Scientist: The binder covers a mostly helical patch of a Streptomyces phosphopantetheine-binding protein, where hydrophobic side chains mix with polar ones and an arginine.

The target is: MVSSGNTVGGPTTEEMLRIIWQDVLEVPRVEYSDNFFDLGGHSVLLHTVREEMRTRMGADVPLTDLFTYPTIDAVAAHLRDQRGVSDGPVR

The starting minibinder is: MKELLRRLERLKKEFEEFVFEYGYLFKGVPKKMLKHLYEDLTNFIEKVKNETFSEEEKKKAEITYEGLKDFFEELKEMAEKYKKELEAQ

Co-folded model of the target and the binder:
């Protein structure tokens, strides 16, 4: 297990989101630029994604944000903007 | 499941009334949110009406209901914001 703050050795925000999306969508591989809804996602699955983000990442976002940012790259950037307002830049 | 269906049908009716009254405020991606919630409510109600649910599936169905309800609450908040923006023009 690598320590936090090491971007090379630990899961990035994007890597964690990919794991969550692959689990929720039940697909073998999600690319960071894939649109959640193009992969067969829908609003019921976004609720599950939000719950997984809470439990696995400690991240809490409205469902409408997940709709507004429908790619892993977009969600990750959005989460970084929120953390930029608080403390502790991660990547 | 009969109580869940009653809650779902009430939620869908309230959502339909909301769209009738406030749908004009929603453009672009927010408008797609209305479409998706309507479809998800419709599909889930049909699933609950027409399928037999295991105990595990019943638990997931309650979580699904709560998710649909939460989404609707967020859309109502968006509509209030859009209304305030129009009134401020």

What kind of evidence is there?

Colleague: Every structure and binding effect here is computed, and none is measured.

Scientist: What does replacing binder methionine 33 to phenylalanine do? Met33 rests against target Thr64 and Phe67.

Colleague: It is predicted to be very damaging, leaving no reliable binding arrangement. A rigid ring probably cannot fit where the flexible methionine does.

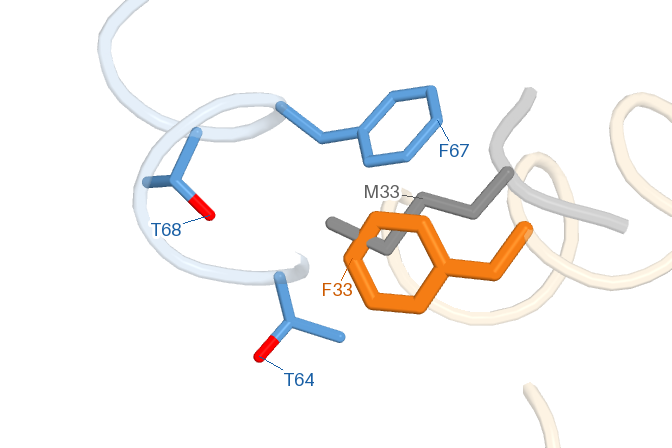
Methionine 33 to phenylalanine near target Thr64, Phe67 and Thr68, with the old side chain gray, the new orange and target residues blue. In every panel, a dashed line is a polar contact in that particular model; a bond that most other predictions lack is treated as absent in the text.

Scientist: And leucine 75 to histidine? Binder Leu75 only grazes target Thr64.

Colleague: Predicted binding is sharply reduced, and the binder's placement becomes uncertain. So slight a contact hardly explains that; perhaps leucine supports the binder's own fold.

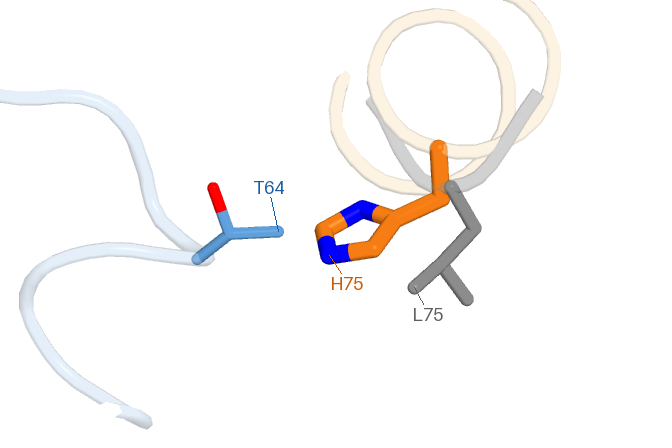
Leucine 75 to histidine, overlaid on the earlier pose, near target Thr64.

Scientist: What about aspartate 40 to serine, isoleucine 63 to valine, aspartate 70 to serine and methionine 78 to aspartate? On the target, Asp40 hydrogen-bonds to Ser43 and touches Val44, Ile63 brushes His47, Asp70 forms a salt bridge with Arg50, and Met78 contacts Thr64.

Colleague: The combination is predicted to be severely damaging, with no dependable pose. Losing Asp40's hydrogen bonds or putting charge at position 78 could be responsible, but neither is isolated.

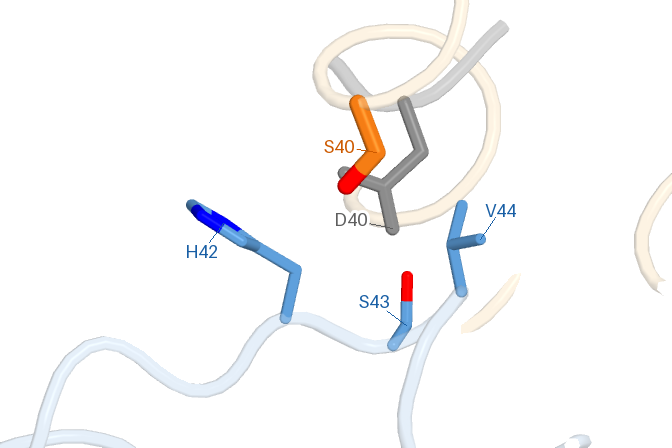
Aspartate 40 to serine beside target His42, Ser43 and Val44.

Scientist: Suppose the only replacement is aspartate 70 to alanine, at that salt bridge with target Arg50?

Colleague: That is predicted to be advantageous and becomes the running best. Ala70 lightly touches target Leu63, and binder Lys32 now meets target Phe67. Alanine favors helices, and the bridge may be dispensable because binder Glu74 also pairs with Arg50.

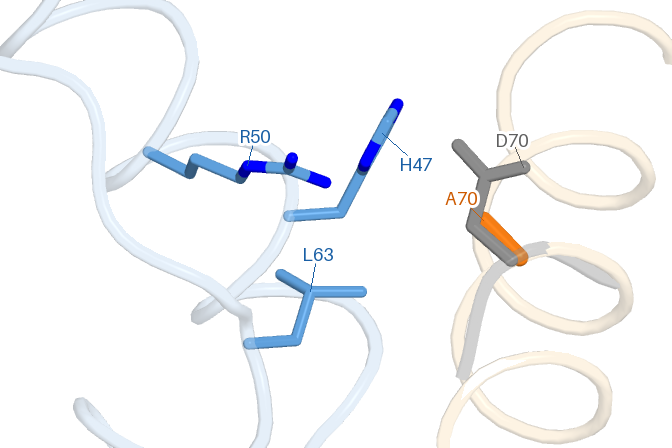
Aspartate 70 to alanine with target His47, Arg50 and Leu63.

Scientist: Then lysine 32 to phenylalanine with alanine 70 to arginine, at those same contacts with target Phe67 and Leu63?

Colleague: Predicted binding is greatly reduced, without a trustworthy complex. Arginine may repel target Arg50, or the new ring may crowd Phe67.

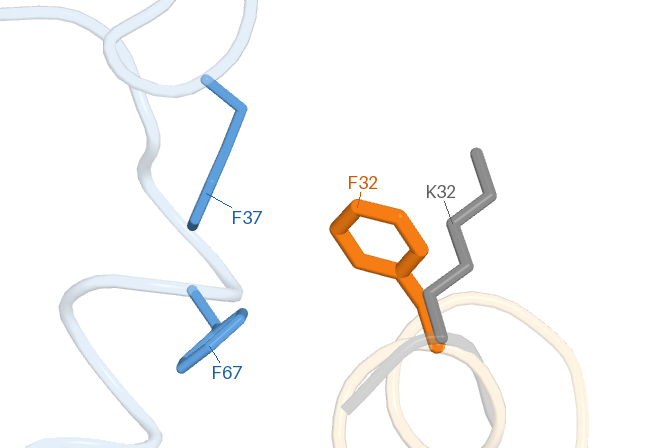
Lysine 32 to phenylalanine near target Phe37 and Phe67.

Scientist: Consider methionine 33 to tyrosine, lysine 60 to arginine, isoleucine 63 to leucine and phenylalanine 71 to tyrosine. Met33 and Ile63 sit as before, Lys60 has no lasting target contact, and Phe71 nestles among target Ser43, Leu63, Thr64 and Phe67.

Colleague: This variant is predicted to be highly damaging, and no convincing pose emerges. A ring at 33 may again fit poorly, and burying a hydroxyl at 71 could add to the cost.

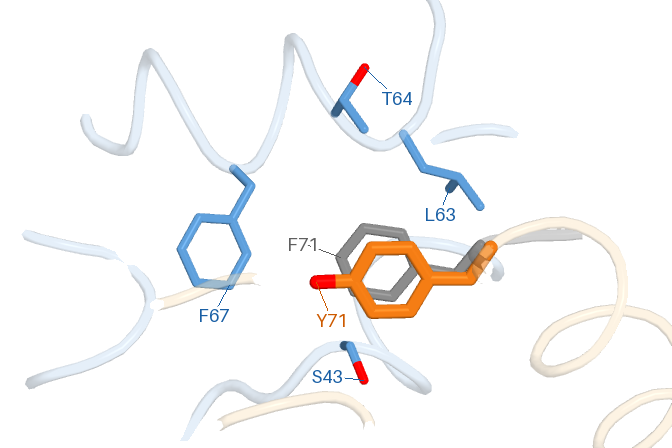
Phenylalanine 71 to tyrosine, overlaid on the earlier pose, among target Ser43, Leu63, Thr64 and Phe67.

Scientist: How about phenylalanine 20 to tyrosine with threonine 64 to alanine? Binder Phe20 makes no steady target contact, while the binder's Thr64 leans on target Val44.

Colleague: Predicted binding is improved, so both join the running best. Ala64 still meets Val44, and Tyr20 stays off the interface. A small nonpolar group plausibly suits valine, though either replacement could be responsible.

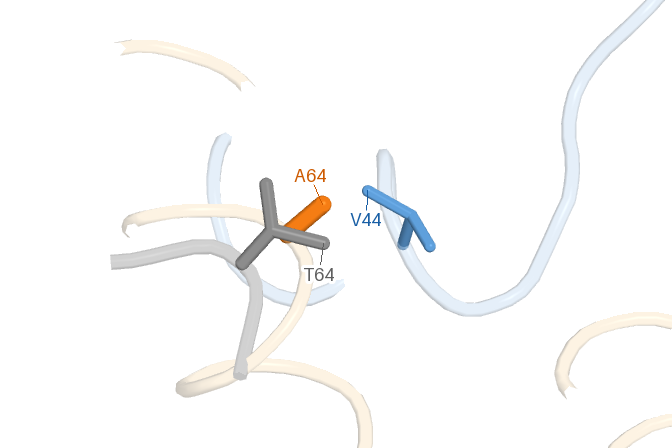
Threonine 64 to alanine beside target Val44.

Scientist: And lysine 12 to arginine with phenylalanine 44 to tyrosine? Neither binder residue consistently touches the target.

Colleague: The pair is predicted to be advantageous and is carried forward. Neither new side chain engages the target, but binder Asp40 now packs against target Ser43. Any benefit is presumably indirect.

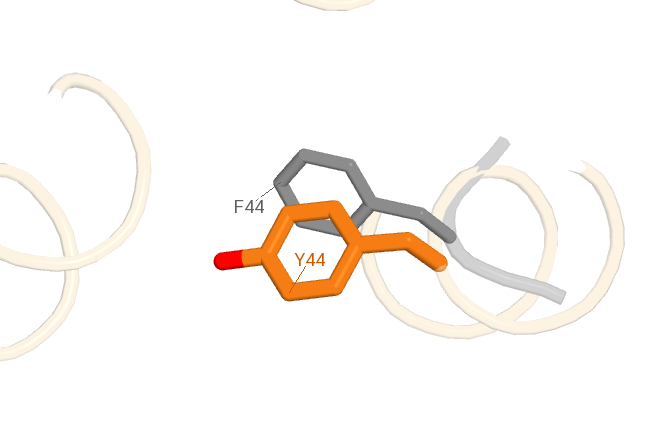
Phenylalanine 44 to tyrosine, with no target residue close enough to draw.

Scientist: What happens with histidine 36 to threonine and phenylalanine 71 to asparagine? Binder His36 lies against target Phe67, and Phe71 fills its site beside target Leu63.

Colleague: Predicted binding is heavily reduced. Thr36 keeps Phe67, while Asn71 hydrogen-bonds to the target's Ser43 backbone and touches Leu63, but loses Thr64 and Phe67. Binder Met33 and Leu37 gain Leu63 and Ala70 gains His47, yet Val29 and Lys32 leave Phe67, and Asp40 stops packing on Ser43. The new contacts seemingly cannot make up for the ring, although Thr36 may contribute too.

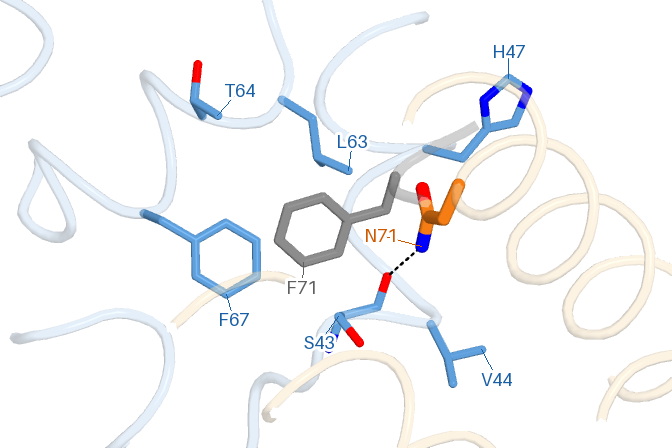
Phenylalanine 71 to asparagine among target Ser43, Val44, His47, Leu63, Thr64 and Phe67.

Scientist: Take valine 29 to tyrosine, methionine 33 to isoleucine, alanine 64 to isoleucine and glutamate 80 to lysine. Val29 and Met33 border target Phe67, Ala64 meets target Val44, and Glu80 has no regular partner on the target.

Colleague: Together they are predicted to be strongly damaging, with the binding arrangement unresolved. Added bulk or branching may crowd the interface, but no single culprit is identifiable.

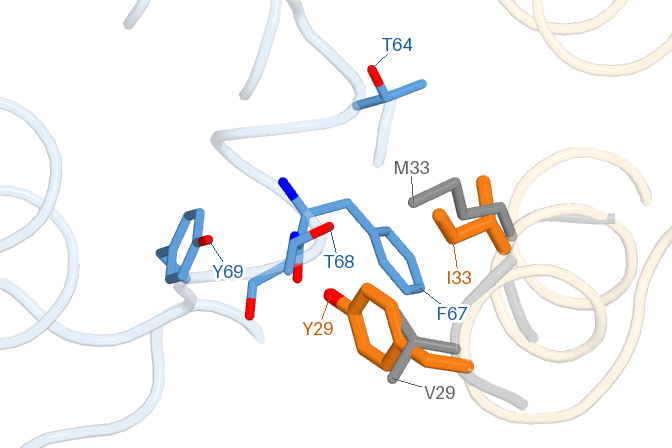
Valine 29 to tyrosine and methionine 33 to isoleucine, overlaid on the earlier pose, near target Thr64, Phe67, Thr68 and Tyr69.

Scientist: And methionine 33 to valine alone, against target Thr64 and Phe67?

Colleague: Here too predicted binding is drastically reduced, with no secure pose. Hydrophobicity is apparently insufficient: valine is short, branches near the backbone and suits helices less well.

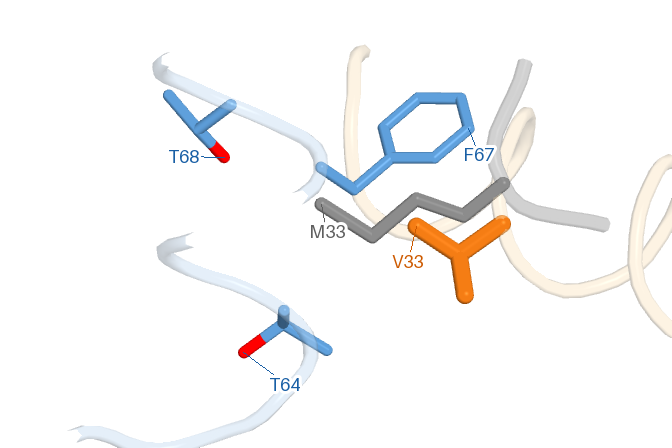
Methionine 33 to valine near target Thr64, Phe67 and Thr68.

Scientist: What of lysine 32 to methionine, leucine 41 to methionine, serine 54 to asparagine and lysine 76 to glutamate? Only Lys32 steadily touches the target, at Phe67.

Colleague: The set is predicted to be advantageous and becomes the running best. Met32 retains that contact, and the others stay off the interface. An uncharged, flexible chain should suit an aromatic neighbor, but the credit cannot be assigned.

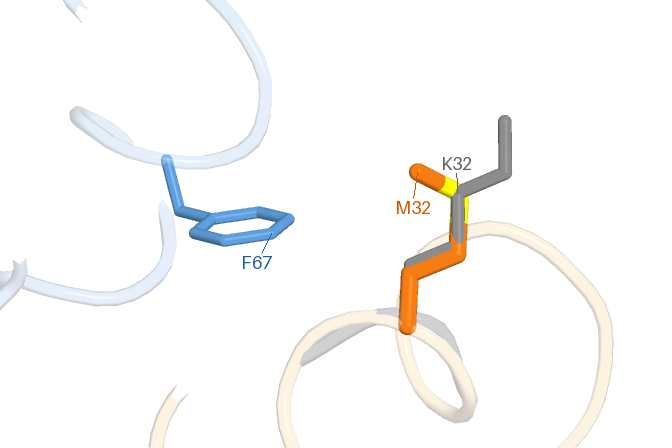
Lysine 32 to methionine beside target Phe67.

Scientist: Now methionine 32 to glutamate with leucine 37 to glutamate? Met32 rests on target Phe67, and Leu37 skims target Ser43.

Colleague: Predicted binding is much reduced. Glu37 hydrogen-bonds to Ser43, but Glu32 scarcely reaches Phe67, and binder Asp40 loses its packing against Ser43. Burying negative charge may cost more than the bond returns.

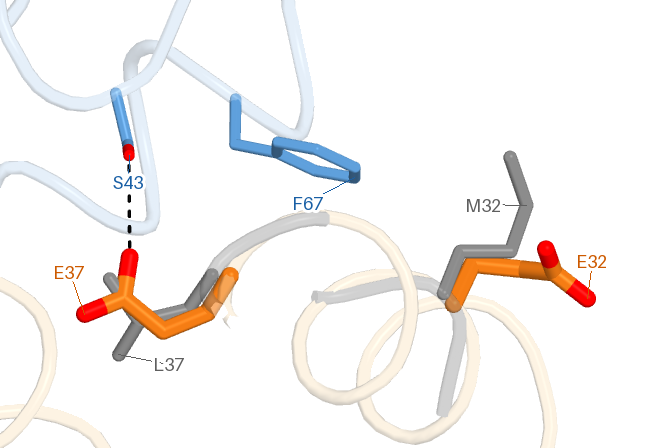
Leucine 37 to glutamate and methionine 32 to glutamate with target Ser43 and Phe67.

Scientist: And methionine 33 to alanine with histidine 36 to tyrosine? Both original residues touch target Phe67, and Met33 also reaches target Thr64.

Colleague: That is predicted to be damaging, though less so than the other changes at 33. Both keep Phe67 and binder Val29 gains target Thr68, but Ala33 misses Thr64. Alanine may leave a gap without forcing an awkward shape; tyrosine's share is unknown.

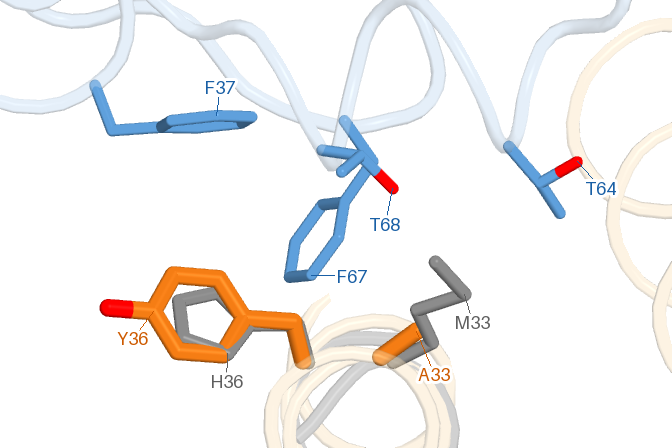
Methionine 33 to alanine and histidine 36 to tyrosine near target Phe37, Thr64, Phe67 and Thr68.

Scientist: What about glycine 67 to leucine? Binder Gly67 makes only faint contact with target His47 and Leu63.

Colleague: Predicted binding is severely reduced, and no credible complex forms. Glycine probably lets the helix approach closely, leaving no room for leucine.

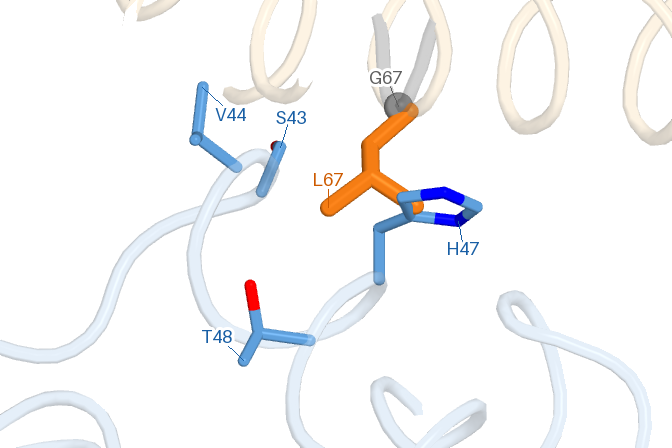
Glycine 67 to leucine, overlaid on the earlier pose, near target Ser43, Val44, His47 and Thr48.

Scientist: And glutamate 74 to phenylalanine? On the target, Glu74 pairs with Arg50, touches Pro62 and Leu63, and hydrogen-bonds to the Leu63 and Thr64 backbone and the Thr64 side chain.

Colleague: The replacement is predicted to be very damaging, leaving the pose undetermined. A phenyl ring offers neither the charge nor the hydrogen-bond acceptors this site appears to need.

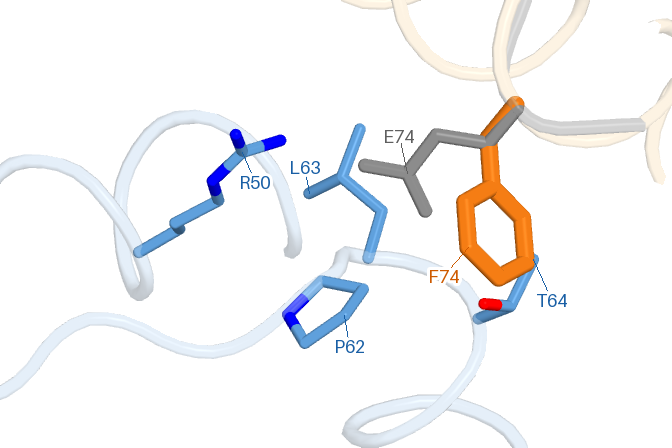
Glutamate 74 to phenylalanine, overlaid on the earlier pose, with target Arg50, Pro62, Leu63 and Thr64.

Scientist: How does histidine 36 to valine fare with glutamate 66 to histidine, phenylalanine 71 to methionine and glutamate 74 to tyrosine? His36 contacts target Phe67, Glu66 grazes target His47, and Phe71 and Glu74 hold the sites described.

Colleague: Predicted binding is greatly reduced, with no reliable placement. Losing Glu74 might suffice, as with phenylalanine, though the other replacements may also hurt.

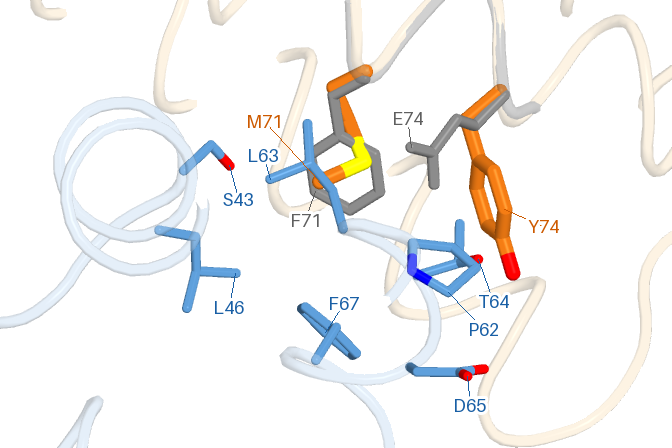
Glutamate 74 to tyrosine and phenylalanine 71 to methionine, overlaid on the earlier pose, near target Ser43, Leu46, Pro62, Leu63, Thr64, Asp65 and Phe67.

Scientist: Which design is best overall?

Colleague: The one carrying Arg12, Tyr20, Met32, Met41, Tyr44, Asn54, Ala64, Ala70 and Glu76. Its predicted binding is greatly improved over the start, and its modelled interface is confident.

Its sequence is: MKELLRRLERLRKEFEEFVYEYGYLFKGVPKMMLKHLYEDMTNYIEKVKNETFNEEEKKKAEIAYEGLKAFFEELEEMAEKYKKELEAQ

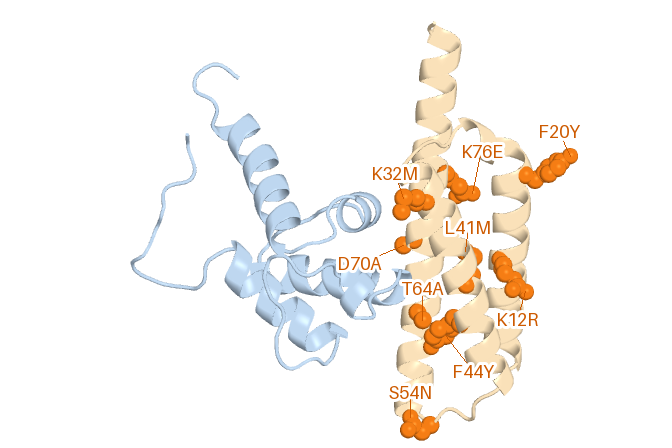
The final complex, with the target pale blue, the binder pale orange and side chains differing from the start as orange spheres.

Scientist: So what does this target want from a binder?

Colleague: The predictions favor largely nonpolar cover for target Phe67 from binder Val29, Met32, Met33 and His36, with methionine preferred at 33. Binder Phe71 supplies a ring beside target Leu63, Met78 covers target Thr64, and Ala64 and Leu68 meet target Val44. The polar anchors are binder Asp40, bonding to target Ser43, and Glu74, engaging target Arg50 and the Leu63 and Thr64 backbone.

They also favor keeping binder Gly67 and Leu75, and alanine over aspartate at 70. They disfavor rings or branching at 33, bulk at 67 and aromatics at 74. Less certainly, since those replacements come in combinations, they argue against acids at 32 and 37 and polar side chains at 71.